Side-chain changes in an antibody Fv against a TfoX/Sxy family protein

The target is a TfoX/Sxy family protein from Candidatus Dojkabacteria bacterium.

Target sequence (residues cited without a prefix): MAYNEDLVGRIRSVLSSRSGVEEKNLFGGLTFAINGNMCCSISDKTGLILRVGTEKYEEALAMPNMQPRMLGEKKMNGMVVAEPAAYASDEDLAKIVNMAADVAAALPPKEKK

Starting Fv (heavy chain H:, light chain L:, each numbered sequentially): VH: QVQLQESGPGLVAPSQSLSITCTVSGFSLTSSILNWVRQPPGKGLEWLGMILPSGIASYNSALKSRLSISKDNSKSQVFLKMNSLHTDDTARYYCARRRDLSLNYWGQGTTLTVSS VL: DIVLTQSPASLSASVGETVTITCRASGNASIRLAWYQQKQGKSPQLLVYYISALADGVPSRFSGSGSGTQYSLKINSLQPDDFGSYYCQHSYGMTITFGGGTKLEIK

Here is the predicted structure of the unmutated complex.
Amino acid sequence: MAYNEDLVGRIRSVLSSRSGVEEKNLFGGLTFAINGNMCCSISDKTGLILRVGTEKYEEALAMPNMQPRMLGEKKMNGMVVAEPAAYASDEDLAKIVNMAADVAAALPPKEKK
Amino acid sequence: QVQLQESGPGLVAPSQSLSITCTVSGFSLTSSILNWVRQPPGKGLEWLGMILPSGIASYNSALKSRLSISKDNSKSQVFLKMNSLHTDDTARYYCARRRDLSLNYWGQGTTLTVSS
Amino acid sequence: DIVLTQSPASLSASVGETVTITCRASGNASIRLAWYQQKQGKSPQLLVYYISALADGVPSRFSGSGSGTQYSLKINSLQPDDFGSYYCQHSYGMTITFGGGTKLEIK
């Protein structure tokens, strides 16, 4: 496991009232999905990745302690990385995780992975 | 086809208020961040503030007490208001769209002269 | 807040030369650094964002680089159309800061 287990527990708590939540281990990280659609992901290498979608992307980048999700020099559209200060309090974590969860929950369900 | 166009009064007396409108086309204010930037004659760029898609605004801390930014999404317009004008507020005023942490489209700007 | 200090404040160069303009940040600017060109009498135009990504239509003779507190814009094979002013910019949260500018003049 190459991710923060305390953060995992905190995210589970935020998502506990939602249906269709799944967890998947992917290449040293943990991904939370809602109805098969990626919501957020944690790894030691990238930190907390959030799917904010293209419509809210620019506003998400305006939040404190947010950066674009980069793969080399290319950005990953609709995805941001939250720095640890962005989720220091449980209230702040709940805001950003619920933002991503709302996006994932609004997407058409995926029936297979 | 992204376009931004500023319009304003041109000449205003000291102590009066400035009102400038940015009219945009080719994109929606409901998904875009708009900024105001000014440039005094012969000088550099000074950021004034921005407005988020949600309508929340942020301002240059040195000018915050005199600035107000608002918008009308249905008219595709962003408004800059500045109170208590001084001759030092003489500048070219631009609106610009922020994408990817940068100002990727600018209007042509409108000149404000503050003079008695 | 991050303060951006550009150097030099002005620079004279000939067509065909290679020039470098620097931007020093008071703290780590990270990915959040951009460069603009402003030709005389025109609006600023984005050249570079995310430190080194070229904006659409910008020739490859422009390049951005740097990390931490030190950033540079390099112009290879200077063309007549490149003379004007250049600004670095940092964007964090809901704040934008510009450097003081560098004026590039023909020698």
């Amino acid at each position: 496991m190459a991710y923060n287990e305390d953060l995992v527990g905190r995210i589970r708590s935020v998502l506990s009232s939602r249906s269709g939540v799944e967890e998947k281990n992917l290449f040293g990280g943990l991904t939370f999905a809602i109805n098969g659609n990626m919501c957020c992901s944690i790894s030691d290498k990238t930190g907390l990745i959030l799917r904010v979608g293209t419509e809210k992307y620019e506003e998400a980048l305006a939040m404190p302690n947010m950066q674009p999700r980069m793969l080399g020099e290319k950005k990953m559209n609709g995805m941001v990385v939250a720095e640890p200060a962005a989720y220091a309090s449980d209230e702040d974590l709940a805001k950003i995780v619920n933002m991503a969860a709302d996006v994932a929950a609004a997407l058409p369900p995926k029936e297979k992975k | 086809q992204v376009q931004l166009q500023e319009s304003g009064p041109g000449l205003v007396a000291p102590s009066q208020s400035l009102s400038i409108t940015c009219t945009v086309s080719g994109f929606s204010l409901t998904s875009s961040i708009l900024n105001w930037v000014r440039q005094p004659p012969g000088k550099g760029l000074e950021w004034l503030g921005m407005i988020l898609p949600s309508g929340i605004a942020s301002y240059n801390s040195a000018l915050k007490s005199r600035l107000s930014i608002s918008k009308d999404n249905s008219k595709s317009q962003v408004f800059l208001k500045m109170n208590s004008l001084h001759t030092d507020d003489t500048a070219r005023y631009y609106c610009a769209r922020r994408r990817d942490l940068s100002l990727n489209y600018w209007g042509q700007g409108t000149t404000l002269t503050v003079s008695s | 807040d991050i303060v951006l200090t550009q150097s030099p404040a002005s620079l004279s160069a000939s067509v065909g030369e290679t020039v470098t303009i620097t931007c020093r940040a008071s703290g780590n600017a990270s990915i959040r650094l951009a460069w603009y060109q402003q030709k005389q009498g025109k609006s600023p135009q984005l050249l570079v964002y995310y430190i080194s990504a070229l904006a659409d239509g910008v020739p490859s003779r422009f390049s951005g680089s740097g990390s931490g507190t030190q950033y540079s814009l390099k112009i290879n094979s200077l063309q007549p159309d490149d003379f004007g002013s250049y600004y670095c910019q940092h964007s964090y949260g809901m704040t934008i800061t510009f450097g003081g500018g560098t004026k590039l003049e023909i020698k």

The structures and binding effects described here, however plausible, are computed predictions and have not been measured.

1. H:Leu52Asp, in CDR-H2, is predicted to diminish binding. The leucine rests against Glu59 and Ala62 on a target helix. The variant cannot be placed reliably on the target, but a carboxylate here would probably repel Glu59 and give up nonpolar contact. Leucine stays.

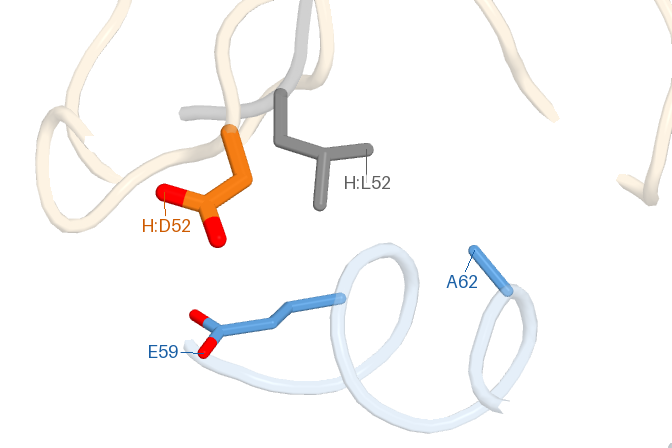
H:Leu52Asp, with the old side chain in gray, the new one in orange, and target residues Glu59 and Ala62 in blue. In every panel, a dashed line is a polar contact in that particular model; the text follows the consensus of the predictions, so the two can differ.

2. Predicted binding diminishes with L:Gly93Met, in CDR-L3, and the change is dropped. The glycine only grazes Leu61, Ala62 and Met63. A long side chain may not fit so near the end of the helix, although the modelled complex is too uncertain to show this.

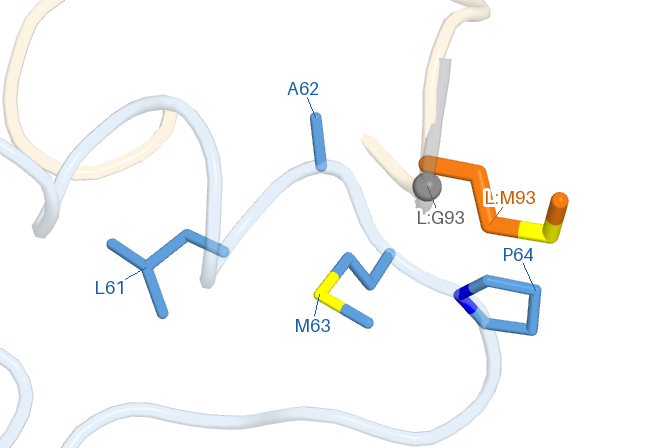
L:Gly93Met with target residues Leu61, Ala62, Met63 and Pro64.

3. H:Pro53Arg, in CDR-H2, is predicted to diminish binding sharply. The proline lies against Glu59, and although arginine could in principle pair with that acid, no dependable binding geometry emerges. The loop may need the rigidity of proline, which is retained.

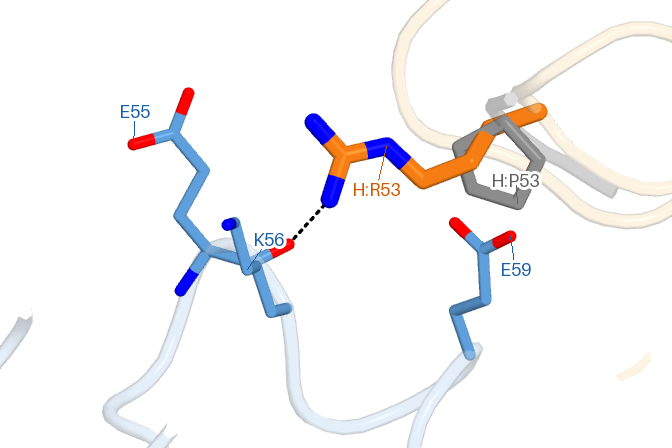
H:Pro53Arg with target residues Glu55, Lys56 and Glu59.

4. H:Ser54Asn, in the same loop, leaves predicted binding essentially unchanged. Serine forms a hydrogen bond to Glu59, whereas asparagine scarcely reaches it, and H:Leu52 also loses touch with that glutamate. These contacts therefore seem to contribute little. The starting sequence remains the best design so far.

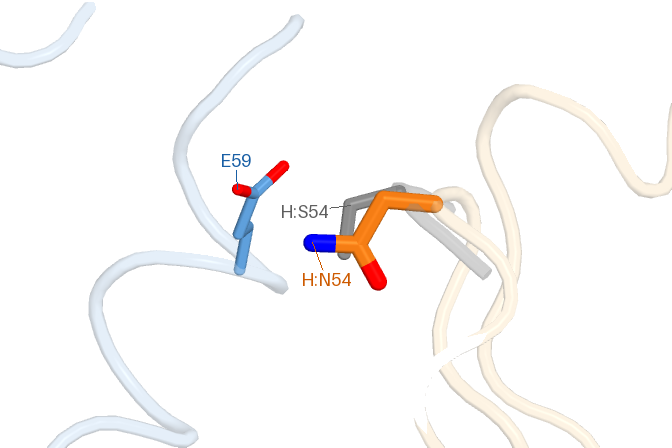
H:Ser54Asn with target residue Glu59.

5. L:Tyr92Asn, in CDR-L3, is expected to diminish binding and is not kept. The tyrosine lies against Asn65 in a target loop and hydrogen-bonds to both its backbone and its side chain. The variant's contacts are uncertain, but asparagine is plausibly too short to do the same.

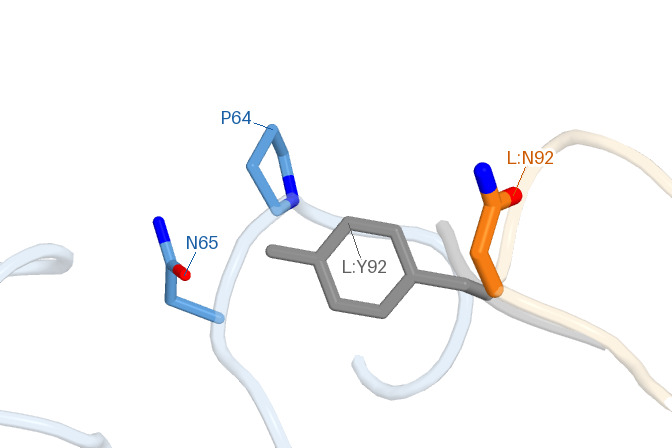
L:Tyr92Asn with target residues Pro64 and Asn65.

6. L:Ala53Leu, in CDR-L2, is predicted to boost binding. Alanine makes no consistent contact, while leucine reaches Glu73 in a target loop, probably covering the nonpolar part of its side chain. Elsewhere, H:Asp100 gains a hydrogen bond to Tyr57, and H:Leu52 loses contact with Glu59. This variant becomes the best design so far.

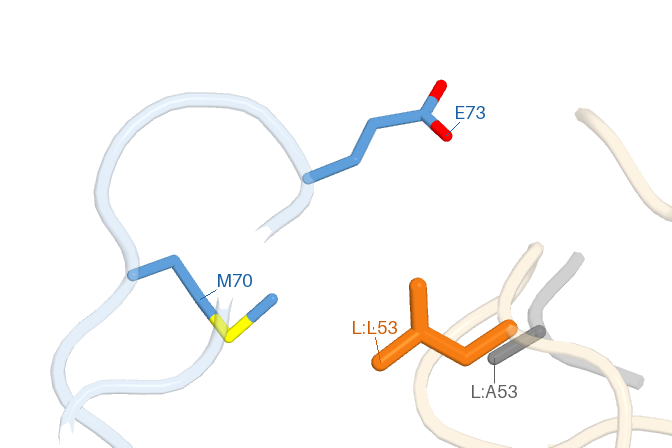
L:Ala53Leu with target residues Met70 and Glu73.

7. This step repeats L:Tyr92Asn with L:Leu53 in place, and predicted binding again diminishes. The tyrosine's packing and hydrogen bonds with Asn65 disappear, and asparagine finds no lasting partner. H:Arg98 gains a salt bridge to Glu58 and a hydrogen bond to its backbone, while L:Arg32 trades its salt bridge with Glu83 for a hydrogen bond to Gln67. These shifts apparently fail to compensate, and tyrosine stays.

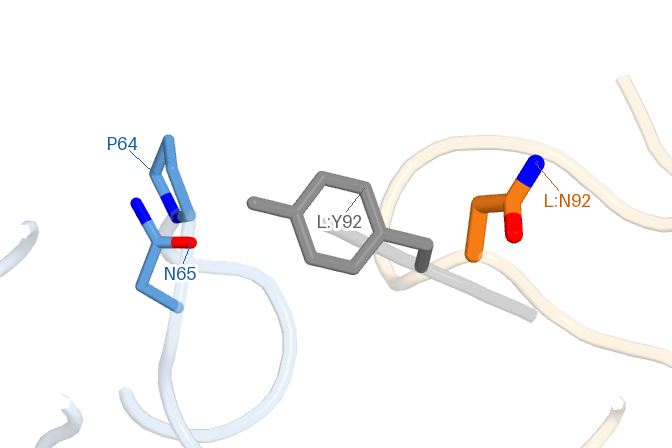
L:Tyr92Asn in step 7, with target residues Pro64 and Asn65.

8. A boost in predicted binding follows H:Leu101Gln, in CDR-H3. Glutamine preserves the leucine's packing against Leu61 and adds hydrogen bonds to the backbones of Leu61 and Met66. Its amide likely helps by satisfying main-chain groups that leucine cannot. H:Arg98 also gains a hydrogen bond to the Leu61 backbone, L:Ser30 gains one to Glu83, and L:Ile31 meets Gln67. Hydrogen bonds from L:Tyr50 to Tyr57 and from L:Tyr92 to the Asn65 backbone are lost. The change is carried forward.

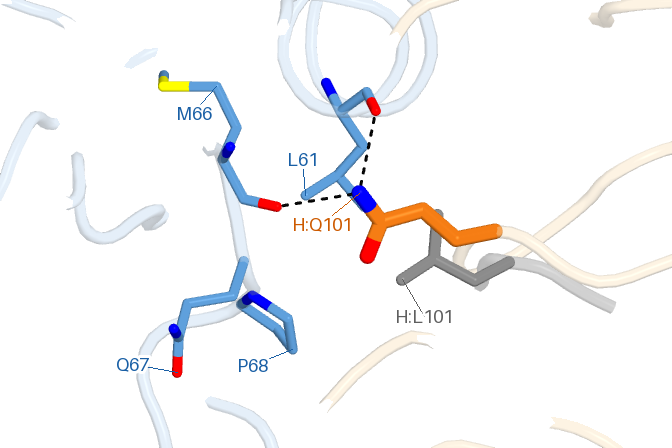
H:Leu101Gln with target residues Leu61, Met66, Gln67 and Pro68.

9. With L:Ser52Lys, in CDR-L2, predicted binding stays about level. Serine has no regular partner on the target, whereas lysine lies along Glu73 and forms a salt bridge with it. The cost of desolvating and ordering a flexible charged side chain may cancel that attraction. The change is not adopted.

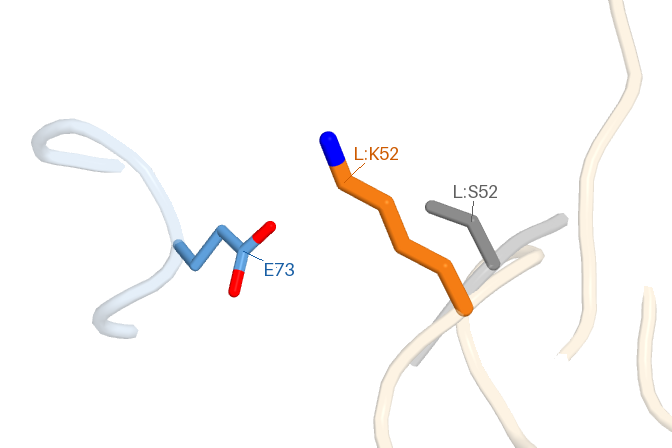
L:Ser52Lys with target residue Glu73.

10. H:Ile33His, in CDR-H1, is predicted to boost binding and joins the best design so far. Both side chains sit against Glu58. Elsewhere, L:Ile31 gains contact with Met70, and H:Arg98 loses its hydrogen bond to the Leu61 backbone. A polar ring may suit the acidic helix better than a hydrocarbon does, but the contacts do not clearly explain the gain.

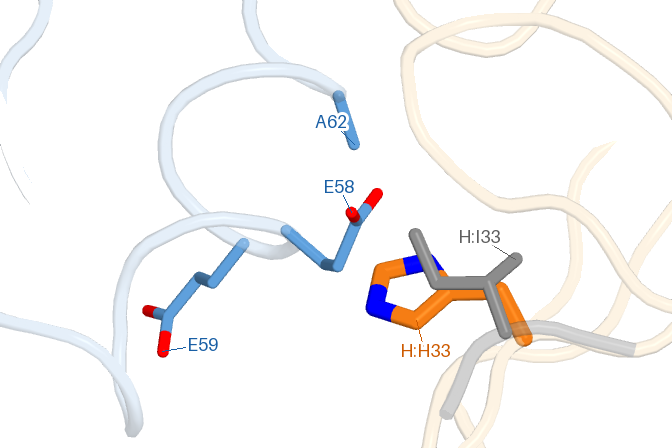
H:Ile33His with target residues Glu58, Glu59 and Ala62.

11. L:Ile31Gln, in CDR-L1, diminishes computed binding and is discarded. Isoleucine is seated against Gln67 and Met70. Glutamine keeps Gln67 but touches Pro68 in place of Met70, and neighboring L:Ser30 loses a hydrogen bond to Gln67. Losing that bond and the hydrophobic contact with methionine may account for the decline.

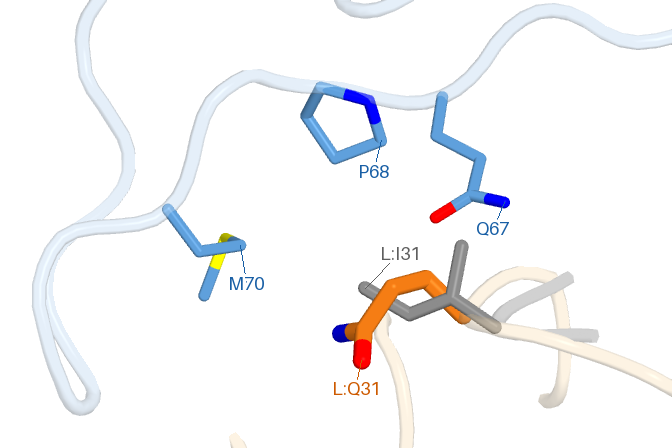
L:Ile31Gln with target residues Gln67, Pro68 and Met70.

12. At the same position, L:Ile31Pro is predicted to diminish binding greatly. No trustworthy model shows what replaces the isoleucine's contacts with Gln67 and Met70. Proline has less reach and constrains the backbone, so it could both weaken that packing and distort the loop. It is rejected.

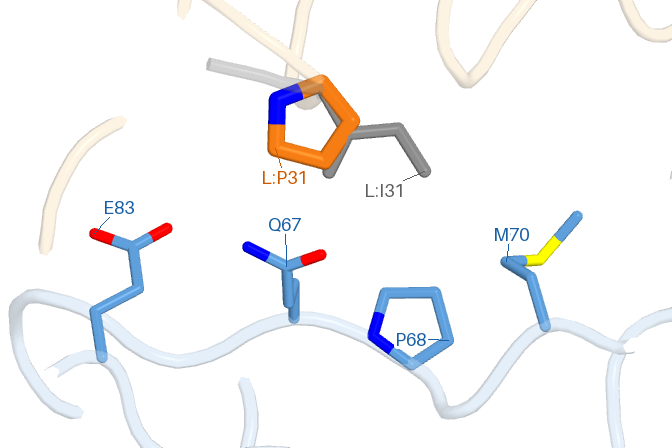
L:Ile31Pro laid onto the earlier design's pose, with target residues Gln67, Pro68, Met70 and Glu83.

13. L:Ile31Phe also diminishes predicted binding by a wide margin, and the variant's placement is unresolved. Because phenylalanine is nonpolar too, the result suggests that the fit against Gln67 and Met70 depends on size and shape as well as hydrophobicity. Isoleucine is retained.

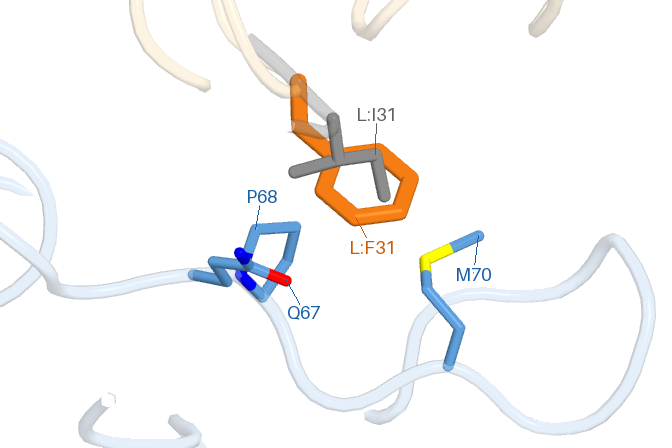
L:Ile31Phe with target residues Gln67, Pro68 and Met70.

14. H:Asn104Asp, in CDR-H3, is predicted to have no appreciable effect on binding. Neither residue engages the target consistently, which probably explains why the added charge is tolerated. The best design so far keeps asparagine.

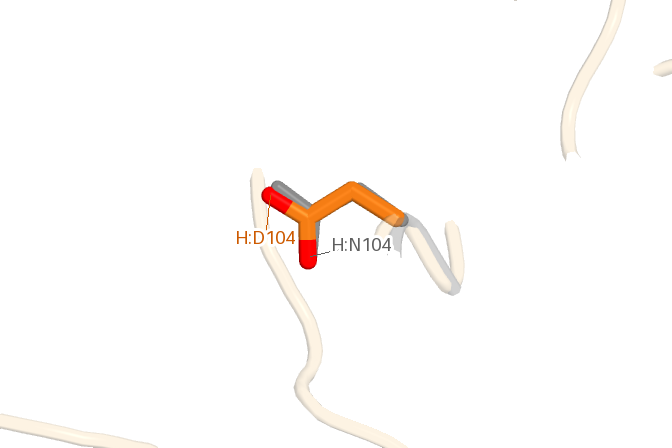
H:Asn104Asp, with no target residue close enough to be drawn.

15. For L:Tyr92Gly, in CDR-L3, binding is predicted to diminish steeply. At this stage the tyrosine rests on Pro64 and Asn65 and hydrogen-bonds to Asn65. Glycine merely brushes Pro64, and H:Asp100 loses its hydrogen bond to Tyr57. As with asparagine, loss of the ring's reach is the likely cause, perhaps compounded here by a looser backbone. Tyrosine is kept.

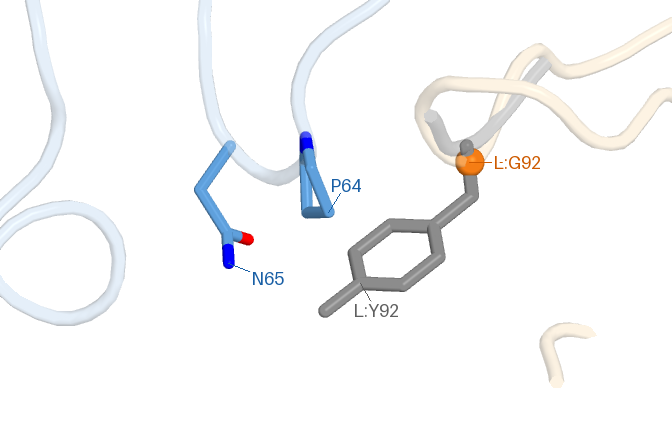
L:Tyr92Gly with target residues Pro64 and Asn65.

The best design overall is H:Ile33His/H:Leu101Gln/L:Ala53Leu. Together these changes are predicted to boost binding greatly over the start, and the interface is modelled with confidence.

Final sequence: VH: QVQLQESGPGLVAPSQSLSITCTVSGFSLTSSHLNWVRQPPGKGLEWLGMILPSGIASYNSALKSRLSISKDNSKSQVFLKMNSLHTDDTARYYCARRRDQSLNYWGQGTTLTVSS VL: DIVLTQSPASLSASVGETVTITCRASGNASIRLAWYQQKQGKSPQLLVYYISLLADGVPSRFSGSGSGTQYSLKINSLQPDDFGSYYCQHSYGMTITFGGGTKLEIK

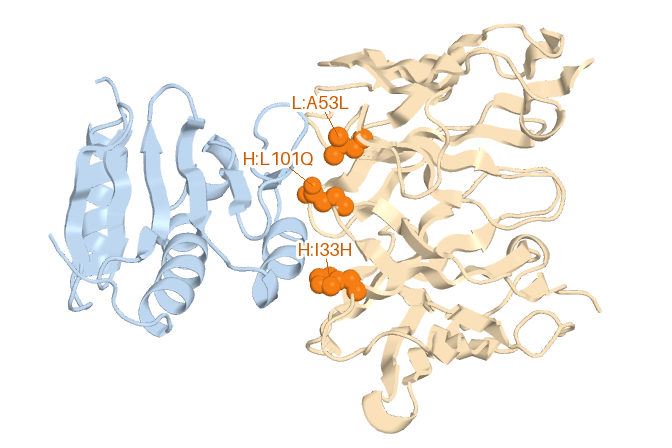
The whole final complex, with the target in pale blue, the Fv in pale orange and the side chains that differ from the start as orange spheres.

The predictions favor a binder that meets the target's helix at Tyr57 to Ala62 largely with polar side chains that also pack. Histidine suits H:33, beside Glu58, and glutamine suits H:101, where it reaches the backbones of Leu61 and Met66. Further along the target, they favor well-fitted hydrophobic and aromatic groups: tyrosine at L:92 against Pro64 and Asn65, isoleucine at L:31 against Gln67 and Met70, and leucine at L:53 against Met70 and Glu73.

Other residues support the modelled interface, although no step tests them. H:Asp100 bonds to Tyr57, Glu58 and Lys75, while H:Arg99 lies against Glu58. L:Ser30 bonds to Gln67 and Glu83, and L:Arg32 to Glu83 and the Met66 backbone. L:Tyr50 covers Pro68 and Lys75, and L:Met94 shares a main-chain hydrogen bond with Ala62.

The predictions argue against aspartate at H:52 near Glu59, long side chains in place of H:Pro53 or L:Gly93, small residues at L:92, and glutamine, proline or phenylalanine at L:31. An added salt bridge from L:52 to Glu73 brings no clear predicted benefit.